Designing a minibinder for a plant armadillo repeat protein

The target, an armadillo repeat-containing protein from a flowering plant (Mesangiospermae), or possibly one domain of it: MFTNAQLQVERTGRGGTLREQYLQLNILELFLDCITEPNEWLVEFGVGGICNSCADPANASVITQCGGIPLVVQCLSSPVKNTVNYALGGLYYLCNPSTEKRF

The starting design, a minibinder of 91 residues: MSEEEKKEIKKLSKELKKPLLKYFEKHGFDEESFEDALKLIVDVLLNPDKVPIEEIVEVLIIVVKVIAEGGGSSAAIKILRMLRDIVLKRL

Here is the predicted structure of the unmutated complex.
Amino acid sequence: MFTNAQLQVERTGRGGTLREQYLQLNILELFLDCITEPNEWLVEFGVGGICNSCADPANASVITQCGGIPLVVQCLSSPVKNTVNYALGGLYYLCNPSTEKRF
Amino acid sequence: MSEEEKKEIKKLSKELKKPLLKYFEKHGFDEESFEDALKLIVDVLLNPDKVPIEEIVEVLIIVVKVIAEGGGSSAAIKILRMLRDIVLKRL
């Protein structure tokens, strides 16, 4: 299921070209779509991608707007150890937004 | 990149041939398209900095689709993880 992440690219105005911003959003959507797959290796791939992406608060904001938090929460029930570890790391970032306000 | 890593990539690429070909045949893609995709996958794995990011993303999507349609061999999964690392590093 696809989201309005492409529209968020234009609003954020983050660095790089507009084309690079489209690619970044498409990758985040791919990761989220993989989390919904029945294949546990695709789920691990997807939530690992989300966890690594969430260190950037702009990505964390997009992921949250795309409904990513409940998807990542579902991964906590996975029998795959890496999937659970990535889900915990991803939720840390998604539930503790950037410290940009501290500067 | 070490010579050991290059040898592993070549081994994984050879093992990917069958599930990739099965995917391409199932979807009616011709032999030239299969050979081009396989070559591009190898190029991305061996020389990720020399391949435009758009092509790396295309390769990643192909491997995801192969795995989703039952081509999830050990080689395909290892390649998927390598491609994820490459994409995240570039973006």
């Amino acid at each position: 299921m696809f989201t309005n992440a492409q529209l968020q690219v234009e609003r954020t105005g983050r660095g790089g070209t507009l084309r690079e911003q489209y690619l970044q959003l498409n990758i985040l959507e791919l990761f989220l779509d993989c989390i919904t797959e029945p294949n546990e290796w695709l789920v691990e791939f997807g939530v690992g991608g989300i966890c690594n992406s969430c260190a950037d608060p702009a990505n964390a904001s997009v992921i949250t707007q795309c409904g990513g938090i409940p998807l990542v929460v579902q991964c906590l029930s996975s029998p795959v150890k890496n999937t659970v570890n990535y889900a915990l790391g991803g939720l840390y970032y998604l539930c503790n937004p950037s410290t940009e306000k501290r500067f | 990149m070490s010579e050991e890593e290059k040898k592993e990539i070549k081994k994984l690429s050879k093992e990917l041939k069958k599930p990739l070909l099965k995917y391409f045949e199932k979807h009616g893609f011709d032999e030239e398209s299969f050979e081009d995709a396989l070559k591009l996958i190898v190029d991305v794995l061996l020389n990720p900095d020399k391949v435009p990011i758009e092509e790396i993303v295309e390769v990643l999507i192909i491997v995801v689709k192969v795995i989703a349609e039952g081509g999830g061999s050990s080689a395909a999964i290892k390649i998927l993880r390598m491609l994820r690392d490459i994409v995240l590093k570039r973006l």

The site is a mostly helical surface. The target's L23, I27, L30, F31, C34, W41, L42 and F45 form a hydrophobic patch, accompanied by charged R19 and E44 and polar residues such as N26 and N52. The binder covers it with its third and fourth helices. All structures and outcomes here are model predictions, and none comes from experiment. Each variant is compared with the parent, the best design up to that point.

What happens with E54V, in the binder's third helix? The modelled interaction gets weaker. Glutamate forms a salt bridge with the target's R19 and lies against R19 and L23, while valine only grazes them. A short, nonpolar side chain apparently lacks the reach and chemistry to engage the arginine.

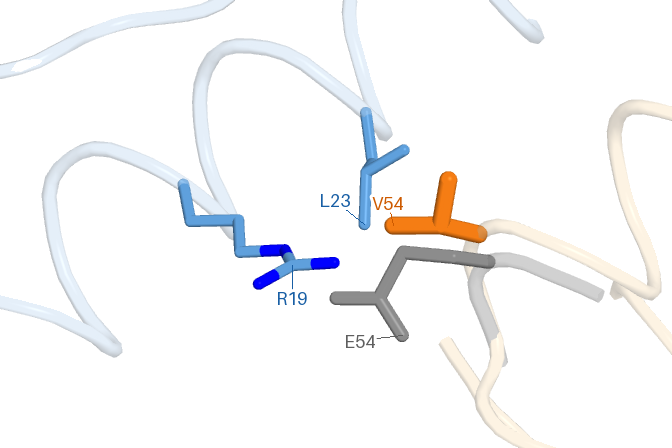
E54V beside the target's R19 and L23, with the old side chain in gray, the new one in orange and target residues in blue. In every panel, a dashed line is a polar contact in that particular model; the description keeps to bonds found in a majority of the models.

How does R84E, in the fourth helix, fare? The modelled interaction becomes much weaker, and the binder has no reliable placement. Arginine lies across the target's F31, F45 and G48 and hydrogen-bonds to the backbone of E44 and F45. Glutamate is shorter, cannot donate those bonds and brings negative charge near E44, all plausible reasons for the loss.

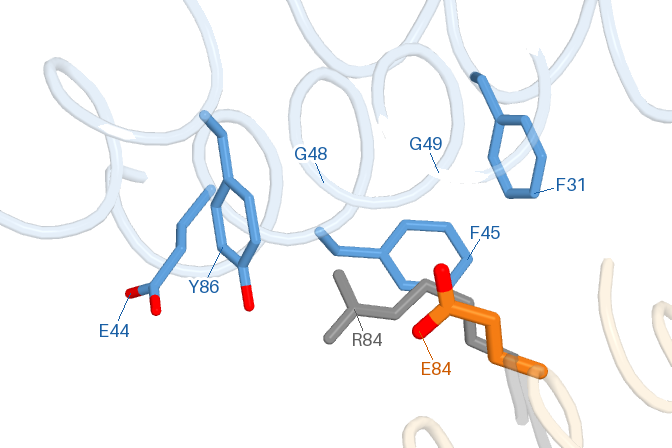
R84E with the target's F31, E44, F45 and G48.

What about I61V together with L80V? The pair greatly weakens the modelled interaction, leaving the pose uncertain. In the parent, I61 just brushes the target's L30 from the third helix, and L80 presses on F45 from the fourth. Both substitutions shorten a hydrophobic side chain and may loosen the packing, but their effects cannot be separated.

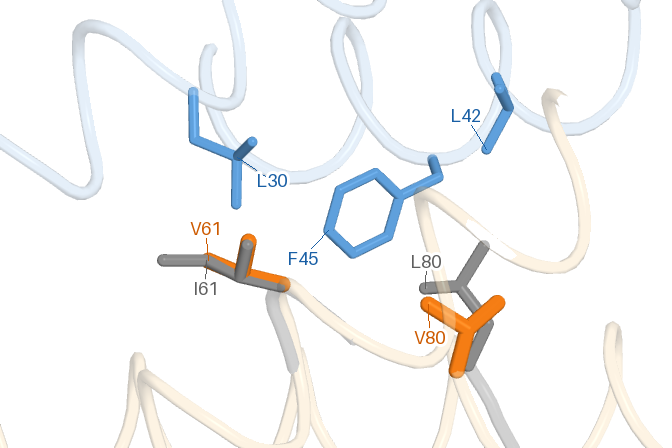
L80V and I61V, laid onto the parent's pose, with the target's L30, L42 and F45.

What follows from R81M and R84M? A far weaker modelled interaction results, with no dependable binding position. The binder's R81 normally forms a salt bridge with the target's E44. Methionine is long and flexible, but can supply neither that charge nor the backbone hydrogen bonds of R84. The polar ends of the arginines probably matter, though either substitution could dominate.

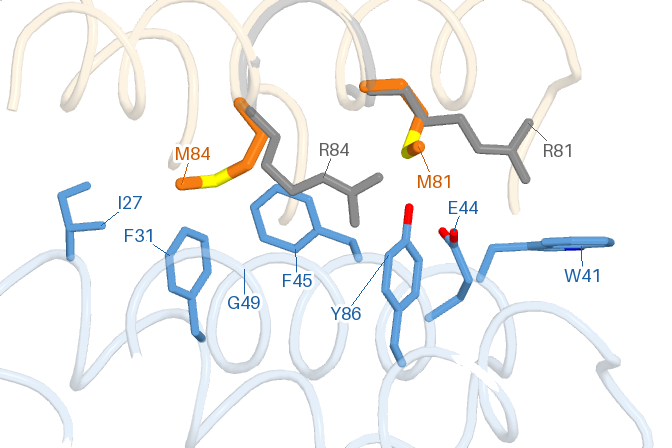
R84M and R81M, laid onto the parent's pose, near the target's F31, W41, E44 and F45.

What does I67S do, in the third helix? It weakens the modelled interaction. Isoleucine rests on the target's L42, whereas serine touches W41 instead. Elsewhere, the binder's L80 gains contact with W41 and L91 with L23, while L88 leaves N52. The new contacts seem not to compensate for removing a hydrophobic partner from L42.

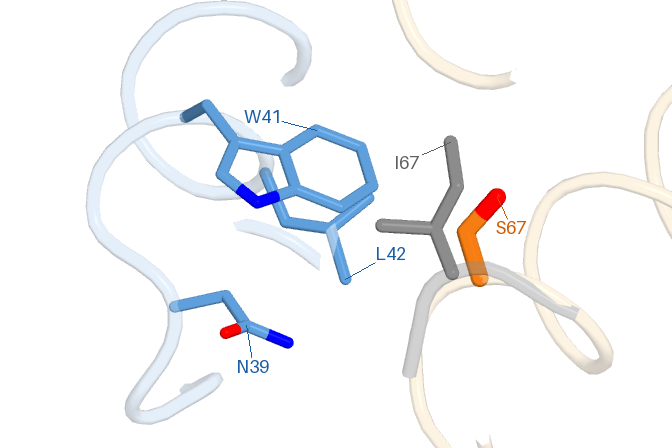
I67S with the target's N39, W41 and L42.

How do A68D and L91W turn out? Together they make the modelled interaction much weaker, and no trustworthy pose emerges. In the third helix, A68 sits at the fringe of the target's E37 and L42, where aspartate could meet both a like charge and a greasy surface. The binder's terminal L91 leans on I27, where tryptophan may be too bulky. Either could be responsible.

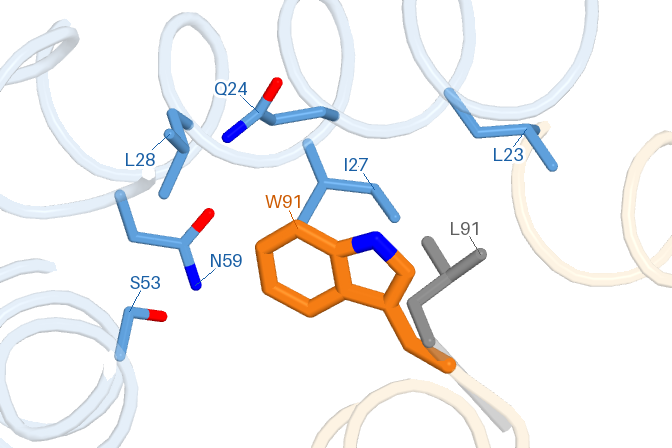
L91W among the target's L23, Q24, I27 and L28.

What is the effect of E54I with I67L? The modelled interaction weakens sharply, and the binder's placement becomes unclear. Isoleucine, like valine, cannot keep the salt bridge from position 54 to the target's R19. Leucine remains hydrophobic but changes the shape offered to L42. How much that adds to the loss is unknown.

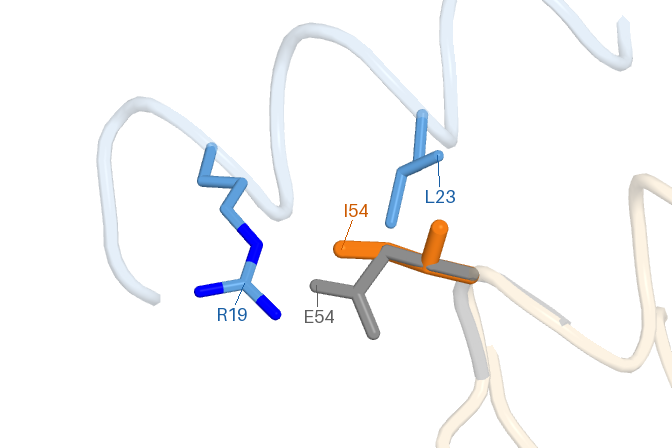
E54I, laid onto the parent's pose, with the target's R19 and L23.

And V57L with I61K, both in the third helix? The modelled interaction gets much stronger, and this variant becomes the parent. Leucine keeps valine's contact with the target's I27 and extends to N26. Lysine settles against L30, which isoleucine hardly reached, and the binder's V64 trades F45 for L42. Longer side chains may fill this part of the interface better, lysine through its hydrocarbon stem, but neither substitution can take the credit alone.

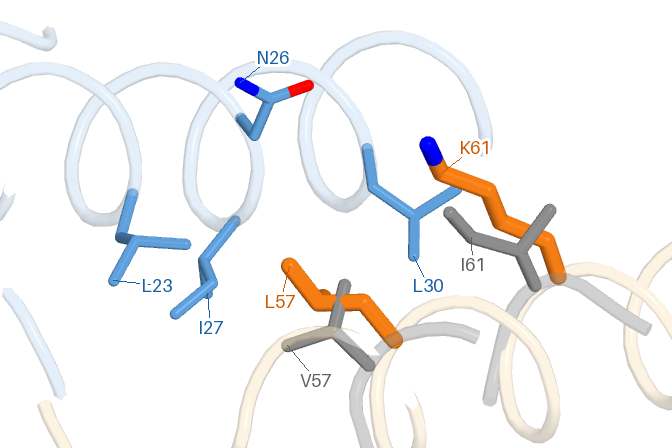
V57L and I61K with the target's L23, N26, I27 and L30.

What comes of L57K plus I77V? This time the modelled interaction is far weaker. Lysine has no stable contact where leucine met the target's N26 and I27, while valine, in the fourth helix, still touches W41. The binder's I67 gains a backbone hydrogen bond to N39, but E54 loses its salt bridge to R19 and R84 its hydrogen bond to the E44 backbone. Placing a charge beside hydrophobic I27 is the likelier cause.

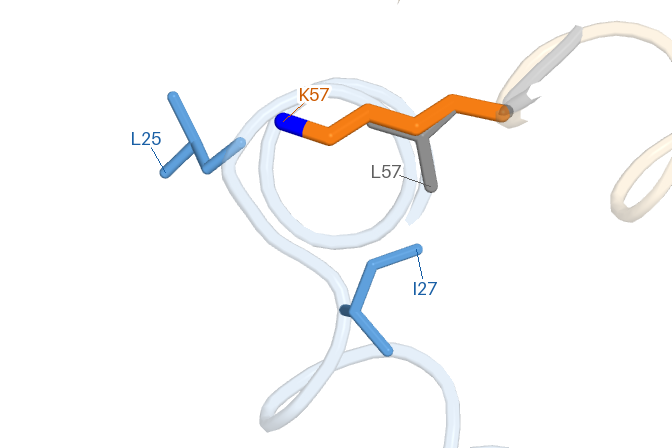
L57K with the target's L25 and I27, the parent laid onto the variant's pose.

Where do D85N and L88V lead, in the fourth helix? They strengthen the modelled interaction, and both are carried forward. Position 85 has no lasting target contact before or after, and valine keeps leucine's contacts with the target's F31 and N52. Nearby, the binder's R84 reaches G49, V87 reaches F31 and R90 gains a backbone hydrogen bond to Q24, although K61 leaves L30. A smaller residue at 88 may let the helix sit closer, but removing the charge at 85 could also contribute.

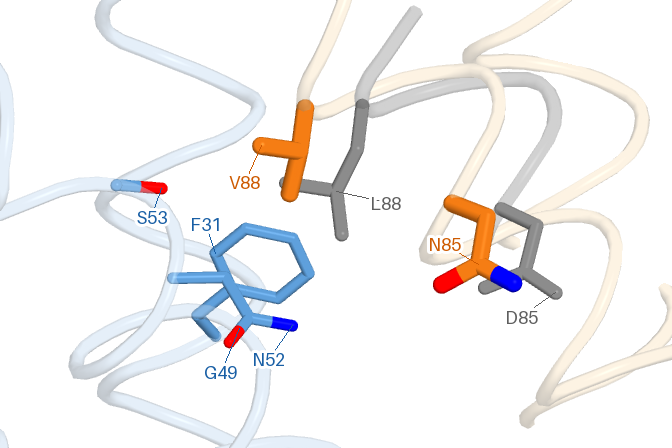
L88V and D85N with the target's F31, G49, N52 and S53.

How does I53L, in the third helix, compare? The modelled interaction grows stronger, making this the new parent. Isoleucine here touches the target's L23, Q24 and I27, while leucine keeps only L23 and I27. The contacts do not explain the gain. Leucine may fit those hydrophobic residues better, and it generally suits a helix better than isoleucine.

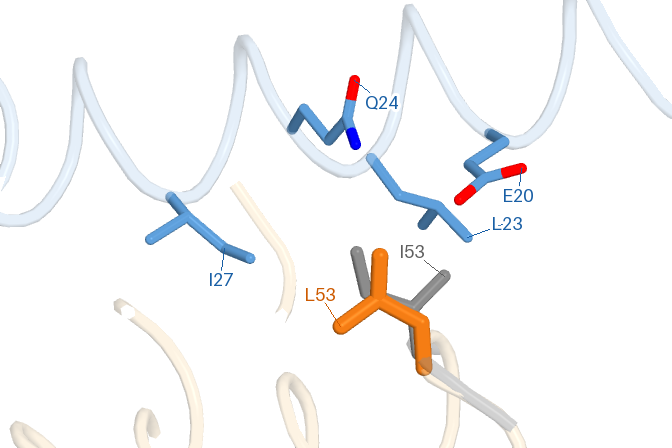
I53L with the target's E20, L23, Q24 and I27.

What happens when E54A accompanies L60K? The modelled interaction becomes far weaker, with no credible docked position. Alanine cannot pair with the target's R19. The binder's L60, also in the third helix, lies against L30 and F45, so lysine would put a charge into the heart of the hydrophobic patch. Both changes could be costly.

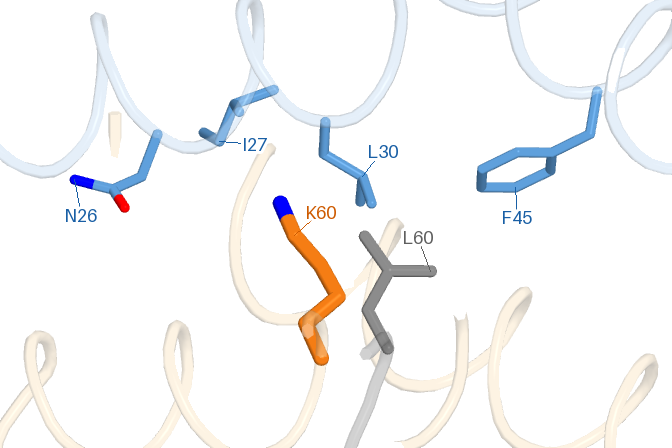
L60K with the target's N26, I27, L30 and F45.

What about E54Q with R90W? The modelled interaction stays about the same, and the parent is kept. Glutamine replaces the salt bridge to the target's R19 with a hydrogen bond and still touches L23. At the end of the fourth helix, tryptophan retains the backbone hydrogen bond to Q24, and the binder's L91 gains one to N59. Unless the substitutions offset each other, position 54 seems to need a long polar side chain more than a charge.

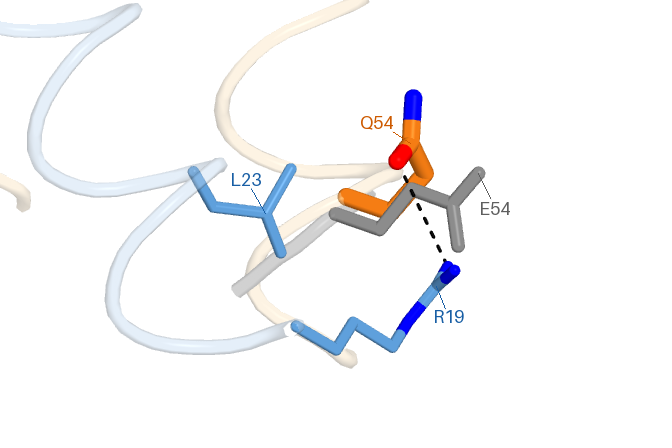
E54Q with the target's R19 and L23.

How do R81L and V88M perform? The result is a weaker modelled interaction. Leucine gives up the salt bridge to the target's E44 and finds no lasting replacement. Methionine keeps F31 and N52 and adds S53, yet the binder's R84 loses the salt bridge it also makes to E44 in this parent, and V87 leaves F31. Lost charge pairing may be the cause, or extra bulk at 88 may displace the helix.

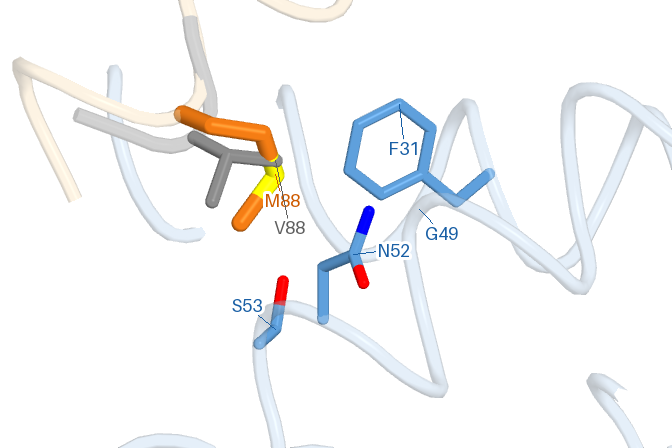
V88M with the target's F31, G49, N52 and S53.

What does the pair L60W and I67V bring? It weakens the modelled interaction greatly, and the complex has no well-defined arrangement. Tryptophan may overfill the space that leucine occupies against the target's L30 and F45, while valine offers L42 less surface than isoleucine. Whichever matters more, hydrophobic character alone appears insufficient.

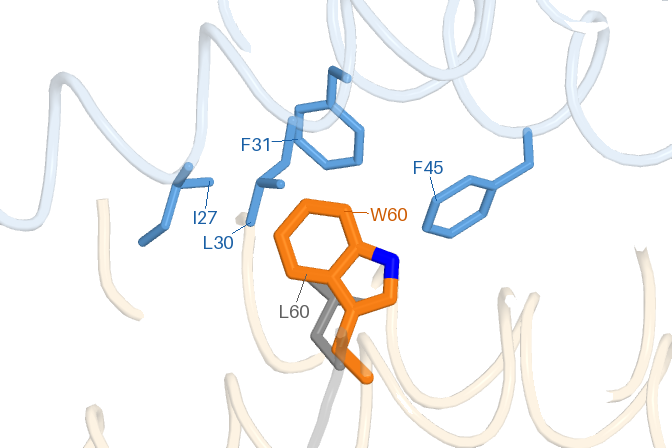
L60W with the target's I27, L30, F31 and F45.

What does I77V do on its own? The modelled interaction is essentially unchanged, so the parent stays. Valine rests on the target's W41 just as isoleucine does. Although the parent has changed since, this supports the inference that L57K caused the large loss when the two were combined.

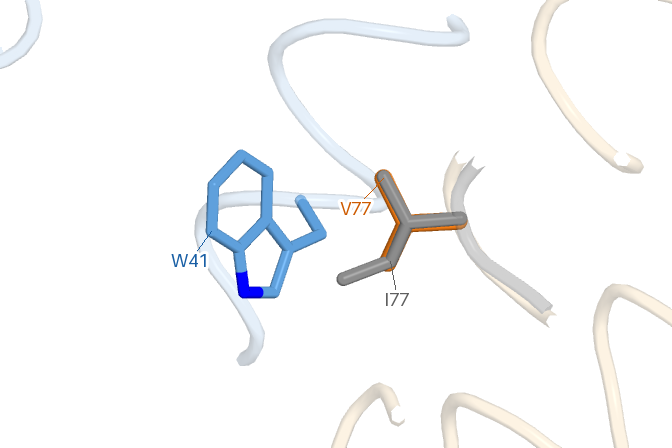
I77V beside the target's W41.

What is the outcome of H27N with L57E? The modelled interaction gets much weaker. The binder's position 27, in its first helix, makes no steady contact either way. Glutamate at 57 still touches the target's I27 and hydrogen-bonds to N26, while the binder's R81 gains contact with W41 and V87 loses F31. As with lysine, a charge beside I27 is probably unfavorable, though H27N could also affect the binder's fold.

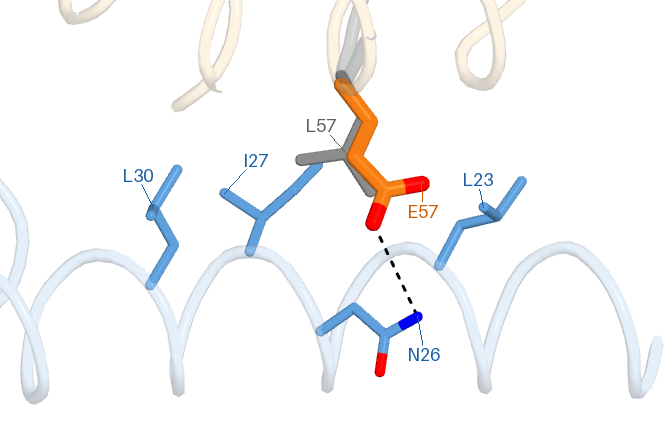
L57E with the target's L23, N26, I27 and L30.

How does I77E fare? It leaves the modelled interaction weaker. Glutamate still touches the target's W41, and the binder's L80 joins it there, but V64 leaves L42 and R84 loses both its salt bridge and its backbone hydrogen bond to E44. Since valine is tolerated, the charge is the likely problem, perhaps shifting how the fourth helix sits.

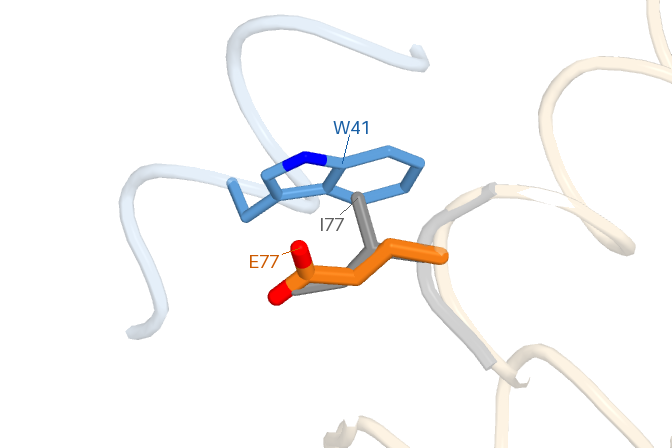
I77E beside the target's W41.

The best design overall carries I53L, V57L, I61K, D85N and L88V. Its modelled interaction is far stronger than that of the starting design, and its interface is predicted with confidence.

Its sequence: MSEEEKKEIKKLSKELKKPLLKYFEKHGFDEESFEDALKLIVDVLLNPDKVPLEEILEVLKIVVKVIAEGGGSSAAIKILRMLRNIVVKRL

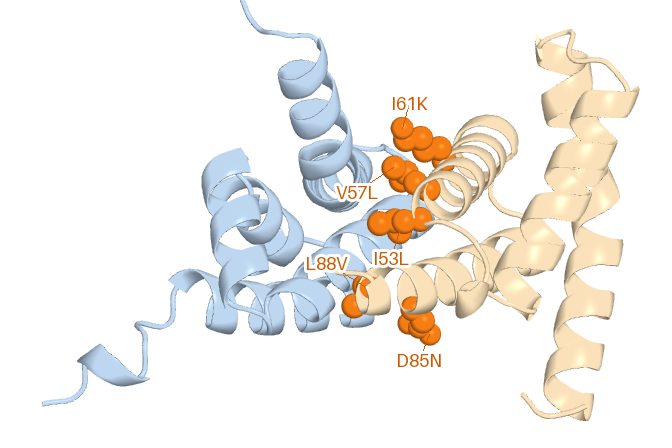
The final complex, with the target in pale blue, the binder in pale orange and side chains that differ from the start as orange spheres.

So what does this target want from a binder? The predictions favor medium-sized hydrophobic side chains along the third helix: leucine at 53 and 57 against the target's L23 and I27, L60 against L30 and F45, V64 against C34, L42 and F45, and I67 against L42. On the fourth helix, they favor isoleucine or valine at 77 for W41, L80 for F45, and compact valines at 87 and 88 near F31. K61 and N85 belong to the best design, but neither was tested alone.

Among polar contacts, the predictions favor arginine at 84, which lies over the target's F31 and F45 and bonds to E44 and the neighboring backbone. They also favor R81 opposite E44, and glutamate or possibly glutamine at 54 opposite R19. They disfavor nonpolar replacements at these positions, acidic residues at 77 or 84, and serine at 67. Variants with paired substitutions also caution against either charge at 57, and against charge or extra bulk at 60.